Editing a minibinder against a Sterolibacterium polyketide cyclase

The target is a polyketide cyclase from Sterolibacterium, possibly one domain of it.

Target sequence: MEKSTAVAEVIVNLPRAEVWQRLRDLTVPHKYVPGLRDCRMATDQREGVGTSRRVYTTSGMEMDETVVEWNEGKGFVIKLHDGDKPPPPIFVAARFHYILEDAGEGRTLFRPTMTYTIKWGALGALLDKLLLNVIIRGNMKKVGLGLKQYYETGKPSNPAYKG

Starting binder: MKLEDFEKYDEKEAKEVLKQLLKQFAANNGRYSPEAHAVIDAAVDKMDLEELKYFYYLFIQDIEVEED

This is the structural model for those sequences.
């Protein structure tokens, strides 16, 4: 369904099991994802497939994030949406993949990945290939660096976080 | 330029600003061409104001360059 992929990679100087114990806490993406000001859980369930949260951006947008895959110890995949509608405003579909791998020497490779399809058919695909994919890869890198900084220091790395 | 400054533009102004920014971004990343120019113009012209603001928001989240 999603035809485009944007990937970044960062090394987190913590063991994968330790990174996983922090990452599986789905309640706090706004501590490290730039541009999120708040997150509110939509389900009582806090882990695993079907767990859902609503995120609020500094630009005033809101959208739902629902876990569609749960790979214990290794990550999860969230589907971006707005109720029954696609994630607003430029996507037909989008998923965010949190991927953890061992990087040796007690370190973790974190590979934040977005898979997506842009509106406007073939024109959107061209715009994506030309520009948007590069922009989204940059955003994935900022997510990666945000998570690295927060996990390694214990201090929220997102400037928009207010506690 | 901040997002709040972009939000003051009408649709025509927002399209022109975004087109200019994306063309400069393409040039800075070695992706400039007459074809890229045309794709940017055509794609931005299809956007409504909400889509323009979001694209701009994504753009400024990626950009760290400050001008003297």

All structures and binding effects here are computed predictions, not experimental observations.

1. Problem: The starting design is the first incumbent. Its loop residue Arg31 touches target Leu130 and lies near the like-charged Arg137, while its Lys46, in helix 3, rests on target Trp120 and Leu123. What is the verdict on R31K with K46E? Solution: Predicted to be detrimental. Lys31 hydrogen-bonds to the target backbone at Lys129 and Leu130, but Glu46 loses Leu123, and binder Tyr57 loses its hydrogen bond to target Thr58. These losses may outweigh the gains, though neither edit is tested alone.

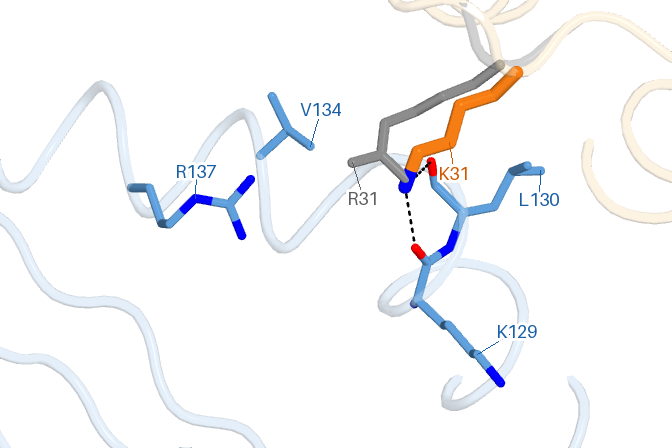
R31K near target Lys129, Leu130, Val134 and Arg137, with the old side chain gray, the new one orange and target residues blue. Here and below, any dashes link polar atoms that lie close in one sampled model; the description keeps to bonds found in a majority of the models.

2. Problem: Binder Glu51, in helix 4, lies against target Pro89, Ile90 and Trp120 and forms a salt bridge with Lys119. Does E51K help or hurt? Solution: It hurts badly in the prediction. The mutant cannot be placed on the target with confidence. Reversing the charge probably turns attraction to Lys119 into repulsion.

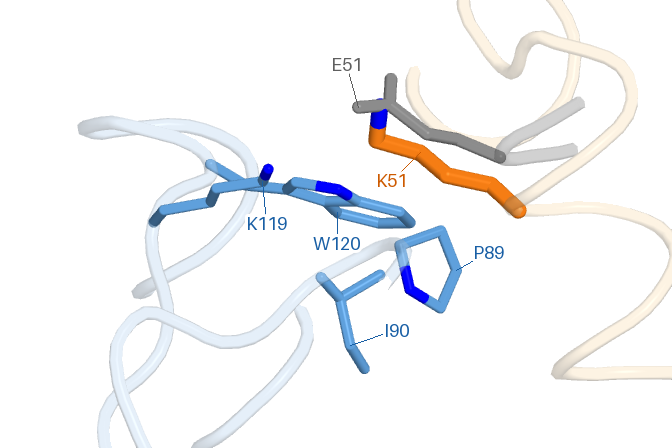
E51K with target Pro89, Ile90, Lys119 and Trp120.

3. Problem: Binder Ala43, in helix 3, touches target Leu123 and Leu127, and binder Glu51 pairs with target Lys119. Would the A43M, E51D mutant be preferred over the incumbent? Solution: No, the incumbent is predicted to bind better. Met43 adds target Trp120 and Gly124, and Asp51 keeps the salt bridge but leaves Pro89. Elsewhere, binder Ile40 and Phe55 lose contacts with target leucines. The long methionine may prop the surfaces apart, although the two edits are not separated.

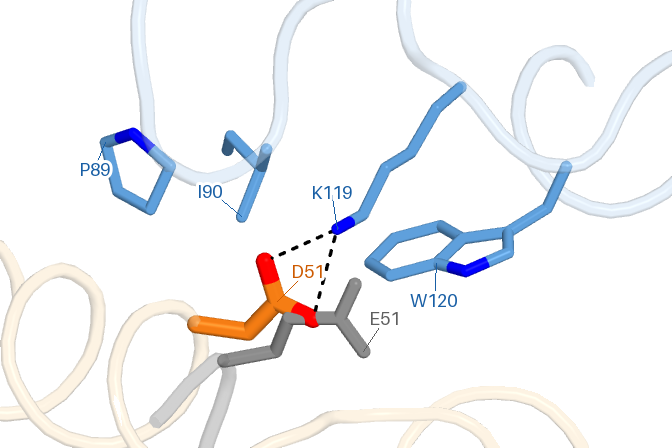
E51D with target Pro89, Ile90, Lys119 and Trp120.

4. Problem: Binder Ala36, in helix 3, touches target Leu130. What is the verdict on A36W? Solution: Computed to be detrimental. The large ring finds no partner beyond Leu130, while binder Val39 loses target Leu127 and binder Tyr57 loses its bond to target Thr58. The bulk seems to shift the binder without adding useful contact.

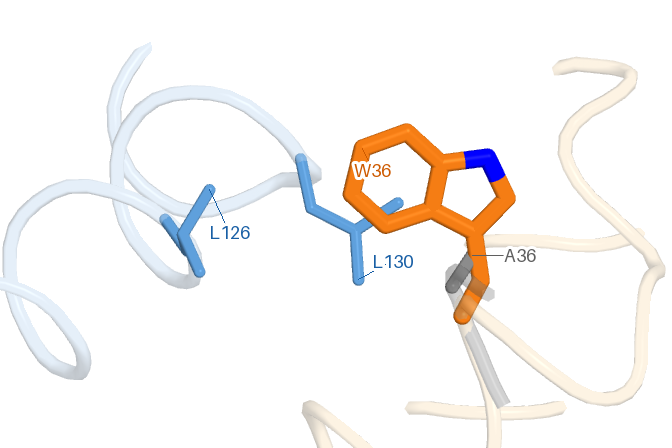
A36W with target Leu126 and Leu130.

5. Problem: Binder Ile40, in helix 3, meets target Leu130 and Leu131, and binder Glu51 holds the salt bridge to target Lys119. Does I40M with E51N help or hurt? Solution: The pair is predicted to hurt. Met40 keeps only Leu131. Asn51 touches target Trp120 and hydrogen-bonds to the Pro89 backbone, but an uncharged amide cannot form the salt bridge. Both lost charge pairing and thinner hydrophobic contact could contribute.

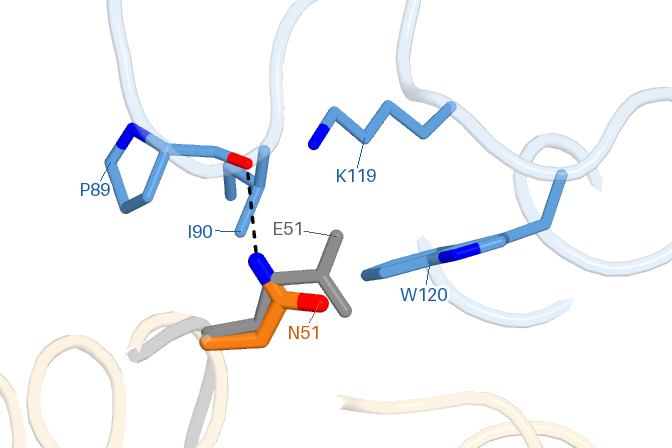
E51N with target Pro89, Ile90, Lys119 and Trp120.

6. Problem: Binder Tyr57, in helix 4, touches target Ser59 and hydrogen-bonds to Thr58 and the Gly35 backbone. Binder Glu51 pairs with target Lys119. Would the E51D, Y57W mutant be preferred? Solution: Yes, it is predicted to bind better and becomes the incumbent. Trp57 keeps the Thr58 bond and spreads over target Gly35, Thr57, Ser59 and Met61. Asp51 keeps the salt bridge and adds a hydrogen bond to the target's Ile90 backbone. The broader ring and the extra bond are both plausible contributors.

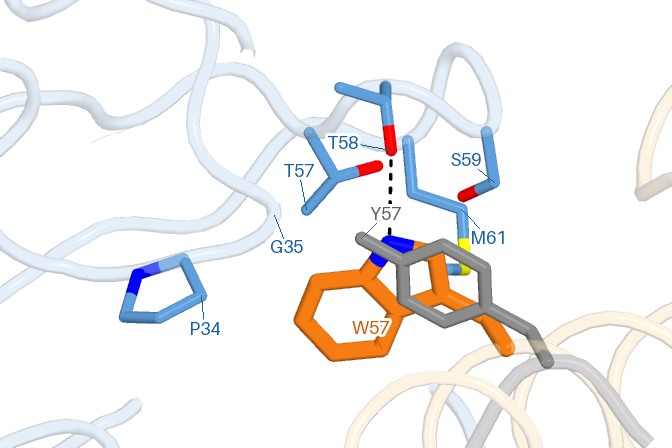
Y57W with target Pro34, Gly35, Thr57, Thr58, Ser59 and Met61.

7. Problem: Binder Trp57 now covers target Gly35, Thr57, Ser59 and Met61 and hydrogen-bonds to Thr58. What is the verdict on W57Q? Solution: Detrimental, as modelled. Gln57 makes only a hydrogen bond to Ser59. This single edit suggests that the patch favors a broad aromatic face, which one polar contact cannot replace.

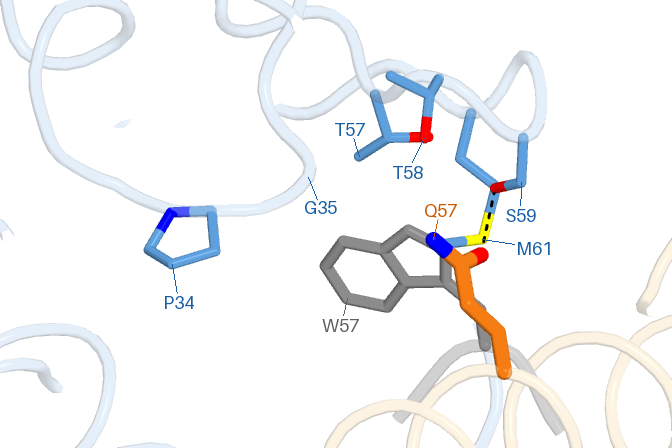
W57Q with target Pro34, Gly35, Thr57, Thr58, Ser59 and Met61.

8. Problem: Binder Gln61, in helix 4, only grazes target Pro34, Gly35, Thr58, Asn139 and Lys142. Does Q61N help or hurt? Solution: It is expected to hurt. Asn61 hydrogen-bonds through its backbone to Lys142, so the contacts offer no clear explanation. Asparagine's shorter reach or poorer fit to a helix may matter.

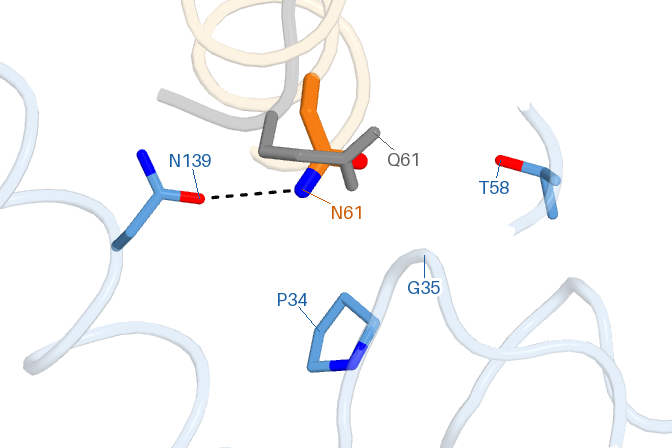
Q61N with target Pro34, Gly35, Thr58 and Asn139.

9. Problem: Binder Glu35, in helix 3, has no lasting target contact, while binder Phe55, in helix 4, sits against target Ile90, Leu127 and Leu132. Would the E35L, F55L mutant be preferred? Solution: Yes, it is computed to bind better, and both edits carry forward. Leu35 also stays clear of the target, and Leu55 keeps Ile90 and Leu132. Binder Tyr54 gains target Pro88, and binder Arg31 gains target Val134 and a bond to the Lys129 backbone, though some other contacts go. The smaller Leu55 may let the binder settle differently, or Leu35 may steady its helix.

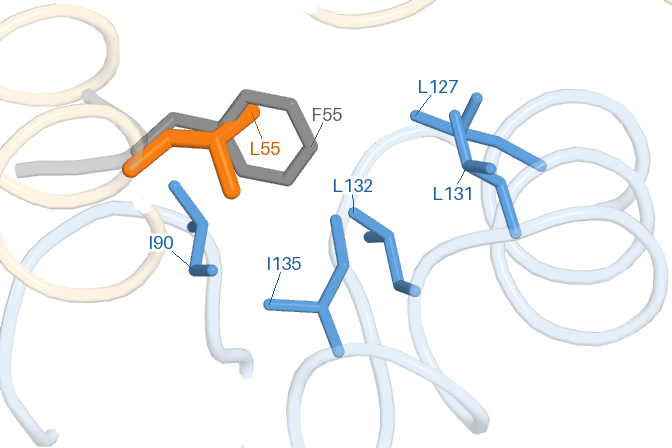
F55L with target Ile90, Leu127, Leu131, Leu132 and Ile135.

10. Problem: Binder Asp62, in helix 4, lies against target Gly138. What is the verdict on D62V? Solution: Predicted to be beneficial, making this mutant the incumbent. Val62 touches both Gly138 and Asn139. Binder Gln61 also meets target Asn139, and the backbone of binder Leu58 hydrogen-bonds to it, while a few nearby contacts fade. A small nonpolar group is probably easier to bury against this target helix than a carboxylate, which must shed water.

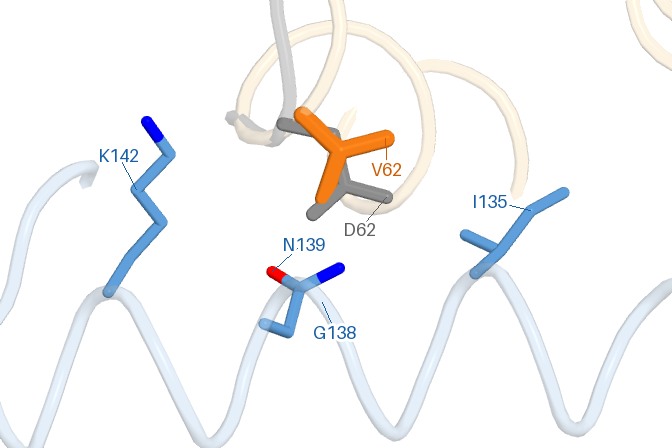
D62V with target Ile135, Gly138, Asn139 and Lys142.

11. Problem: Binder Ala36 only brushes target Leu130, and binder Lys53, in helix 4, only brushes target Met61. Does A36T with K53I help or hurt? Solution: Neither, in the prediction, so the incumbent stays. Thr36 remains marginal, while Ile53 makes fuller contact with Met61. Losses elsewhere, including binder Asp51's contact with target Ile90, may cancel that gain.

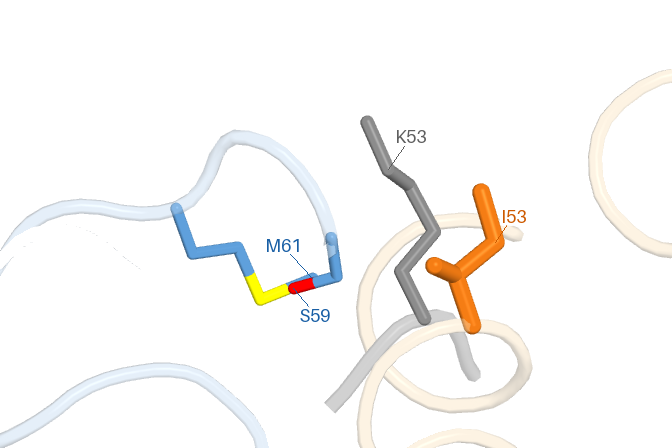
K53I with target Ser59 and Met61.

12. Problem: Binder Tyr54, in helix 4, nestles among target Met61, Met63, Pro88, Pro89, Ile90 and Phe91. Would the Y54F mutant be preferred? Solution: No, neither is predicted to bind better, and the tyrosine stays. Phe54 keeps all the same partners. The ring apparently does the work in this hydrophobic pocket, with little help from the hydroxyl.

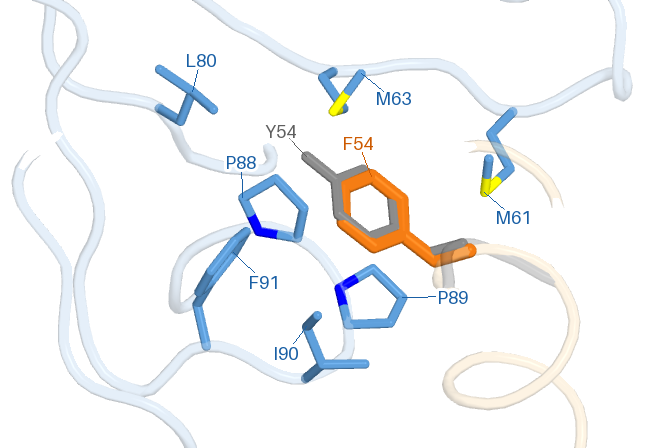
Y54F with target Met61, Met63, Leu80, Pro88, Pro89, Ile90 and Phe91.

13. Problem: In binder helix 3, Ala42 touches target Leu123, and Ala43 touches both Leu123 and Leu127. What is the verdict on A42L with A43V? Solution: Neutral, as computed, so neither edit is kept. Leu42 still meets only Leu123. Val43 adds target Trp120, but binder Lys46 loses target Leu123. The larger side chains seem to redistribute contact without improving the fit.

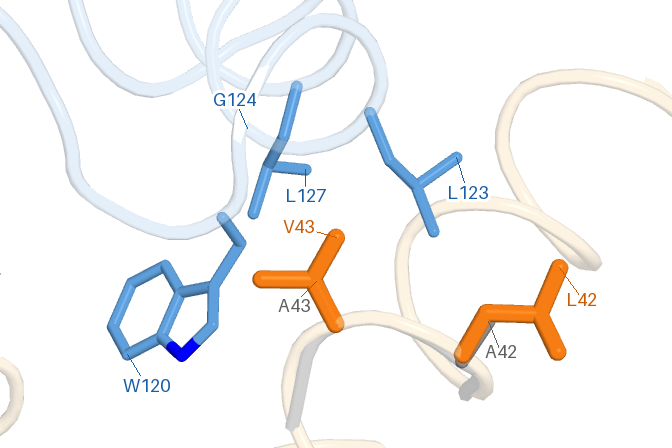
A43V and A42L with target Trp120, Leu123, Gly124 and Leu127.

14. Problem: Binder Met47, in the loop between helices 3 and 4, rests on target Trp120, and binder Tyr54 fills the pocket by target Pro89 and Phe91. Does M47V with Y54F help or hurt? Solution: It is predicted to hurt greatly. Val47 still touches Trp120, while Phe54 loses target Met63 and Pro88. Because Y54F alone is neutral, suspicion falls on M47V or the combination. A short, branched valine may fit the indole poorly or strain the loop, though the contacts hardly explain so large a drop.

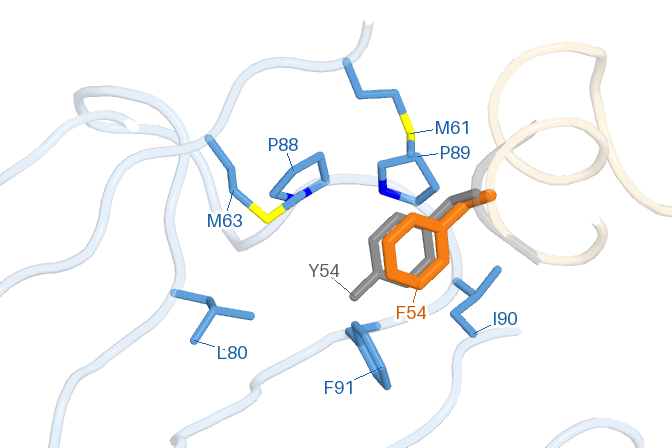
Y54F with target Met61, Met63, Leu80, Pro88, Pro89, Ile90 and Phe91.

15. Problem: Binder Ala43 meets target Leu123 and Leu127, and binder Tyr54 occupies its hydrophobic pocket. Would the A43V, Y54F mutant be preferred? Solution: No, it is modelled to bind about as well as the incumbent, which stays. Val43 again reaches target Trp120, while binder Ala42 and Lys46 lose target Leu123. Phe54 keeps most of its pocket. Both conservative edits appear tolerated, which strengthens the case against M47V.

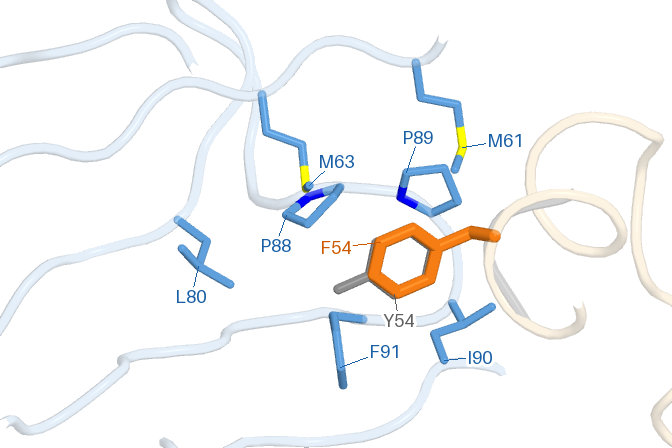
Y54F with target Met61, Met63, Leu80, Pro88, Pro89, Ile90 and Phe91.

16. Problem: Binder Ala42 touches target Leu123, and binder Glu50, in helix 4, only skims target Pro89. What is the verdict on A42L with E50N? Solution: Predicted to be neutral, leaving the incumbent in place. Leu42 finds no new partner, and Asn50 sits closer against Pro89. Both positions probably lie at the rim, where modest changes count for little.

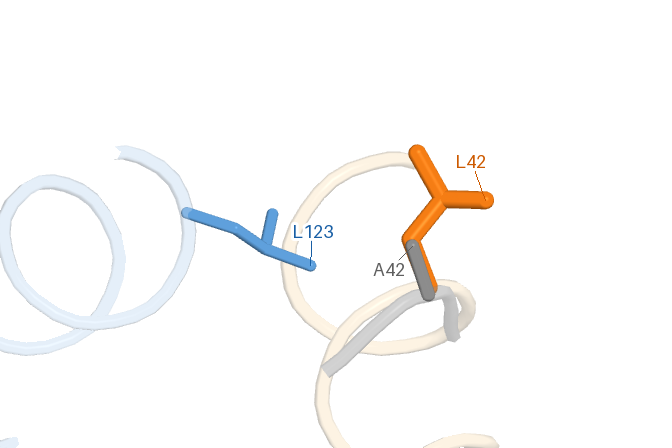
A42L with target Leu123.

17. Problem: Binder Ala43 lies against target Leu123 and Leu127, and binder Met47 against target Trp120. Does A43S with M47L help or hurt? Solution: It hurts, by the computation. Ser43 loses Leu123, Leu47 keeps Trp120, and binder Trp57 loses target Met61. A polar hydroxyl may suit the leucine surface poorly, and leucine may not match methionine's flexible fit. Either edit could be responsible.

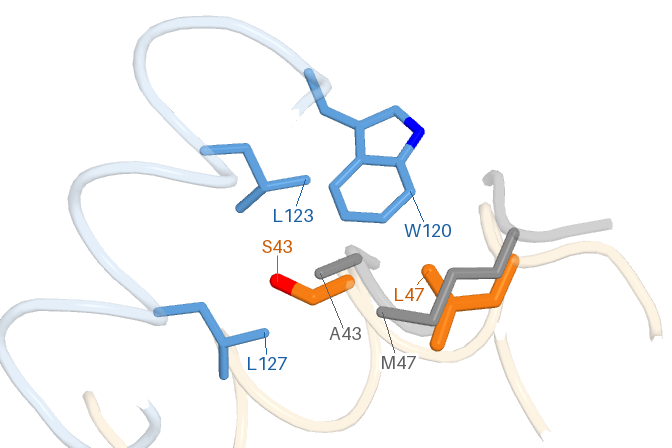
A43S and M47L with target Trp120, Leu123 and Leu127.

18. Problem: Binder Glu7, in helix 1, touches target Ser59, while binder Glu50 is only just within reach of target Pro89. Would the E7S, E50D mutant be preferred? Solution: No, predicted binding is about equal, and the incumbent stays. Ser7 makes no persistent target contact, and Asp50 remains marginal. The contact with Ser59 from this position appears dispensable.

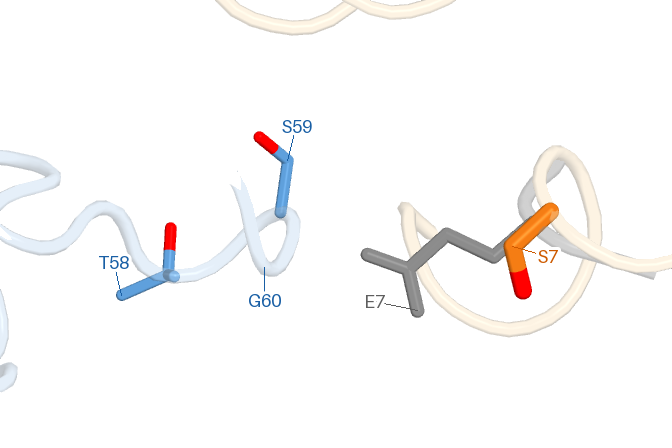
E7S with target Thr58, Ser59 and Gly60.

19. Problem: Binder Arg31 hydrogen-bonds to the target backbone at Lys129 and Leu130 and touches Val134, close to Arg137. Binder Tyr54 fills its pocket. What is the verdict on R31W with Y54I? Solution: Predicted to be detrimental. Trp31 touches Leu130 but makes neither backbone bond. Ile54 keeps target Met61, Pro89 and Ile90 but loses Met63, Pro88 and Phe91. Both the missing bonds and an underfilled pocket could explain the result.

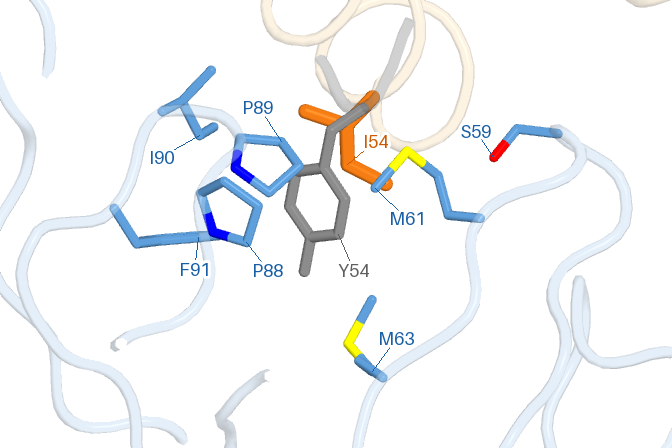
Y54I with target Ser59, Met61, Met63, Pro88, Pro89, Ile90 and Phe91.

The best design overall is the mutant from trial 10, carrying E35L, E51D, F55L, Y57W and D62V. It is predicted to bind far better than the starting design, and its interface is modelled with confidence.

Final binder: MKLEDFEKYDEKEAKEVLKQLLKQFAANNGRYSPLAHAVIDAAVDKMDLEDLKYLYWLFIQVIEVEED

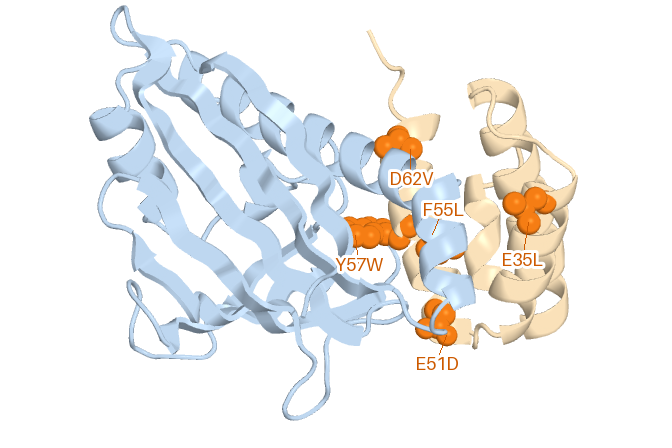
The final complex, with the target pale blue, the binder pale orange and side chains that differ from the start as orange spheres.

What does this target want from a binder? The predictions favor a mostly hydrophobic face with a few polar anchors. In helix 4, they favor an acid at binder position 51 to meet target Lys119, tyrosine or phenylalanine at 54 for the pocket around target Pro89 and Phe91, and tryptophan at 57 across target Gly35 and Thr57 to Met61. They also favor glutamine over asparagine at binder position 61, and valine over aspartate at 62, against target Gly138 and Asn139. The binder's leucines at 35 and 55 are supported only as a pair.

Binder Leu22, Phe25, Val39, Ile40 and Ala43 cover the target's hydrophobic stretch from Leu123 to Ile135, with alanine or valine acceptable at 43. Binder Met47 is best kept against target Trp120, and binder Arg31 supplies hydrogen bonds to the target backbone. Binder positions 7, 42, 50 and 53 tolerate the edits tried.

The predictions disfavor lysine at binder position 51 most clearly, along with tryptophan at 36 and glutamine at 57. On the evidence of paired edits, they also caution against replacing the binder's Met47 or Arg31, removing the charge at 51 or the ring at 54, and putting a long or polar side chain at 43.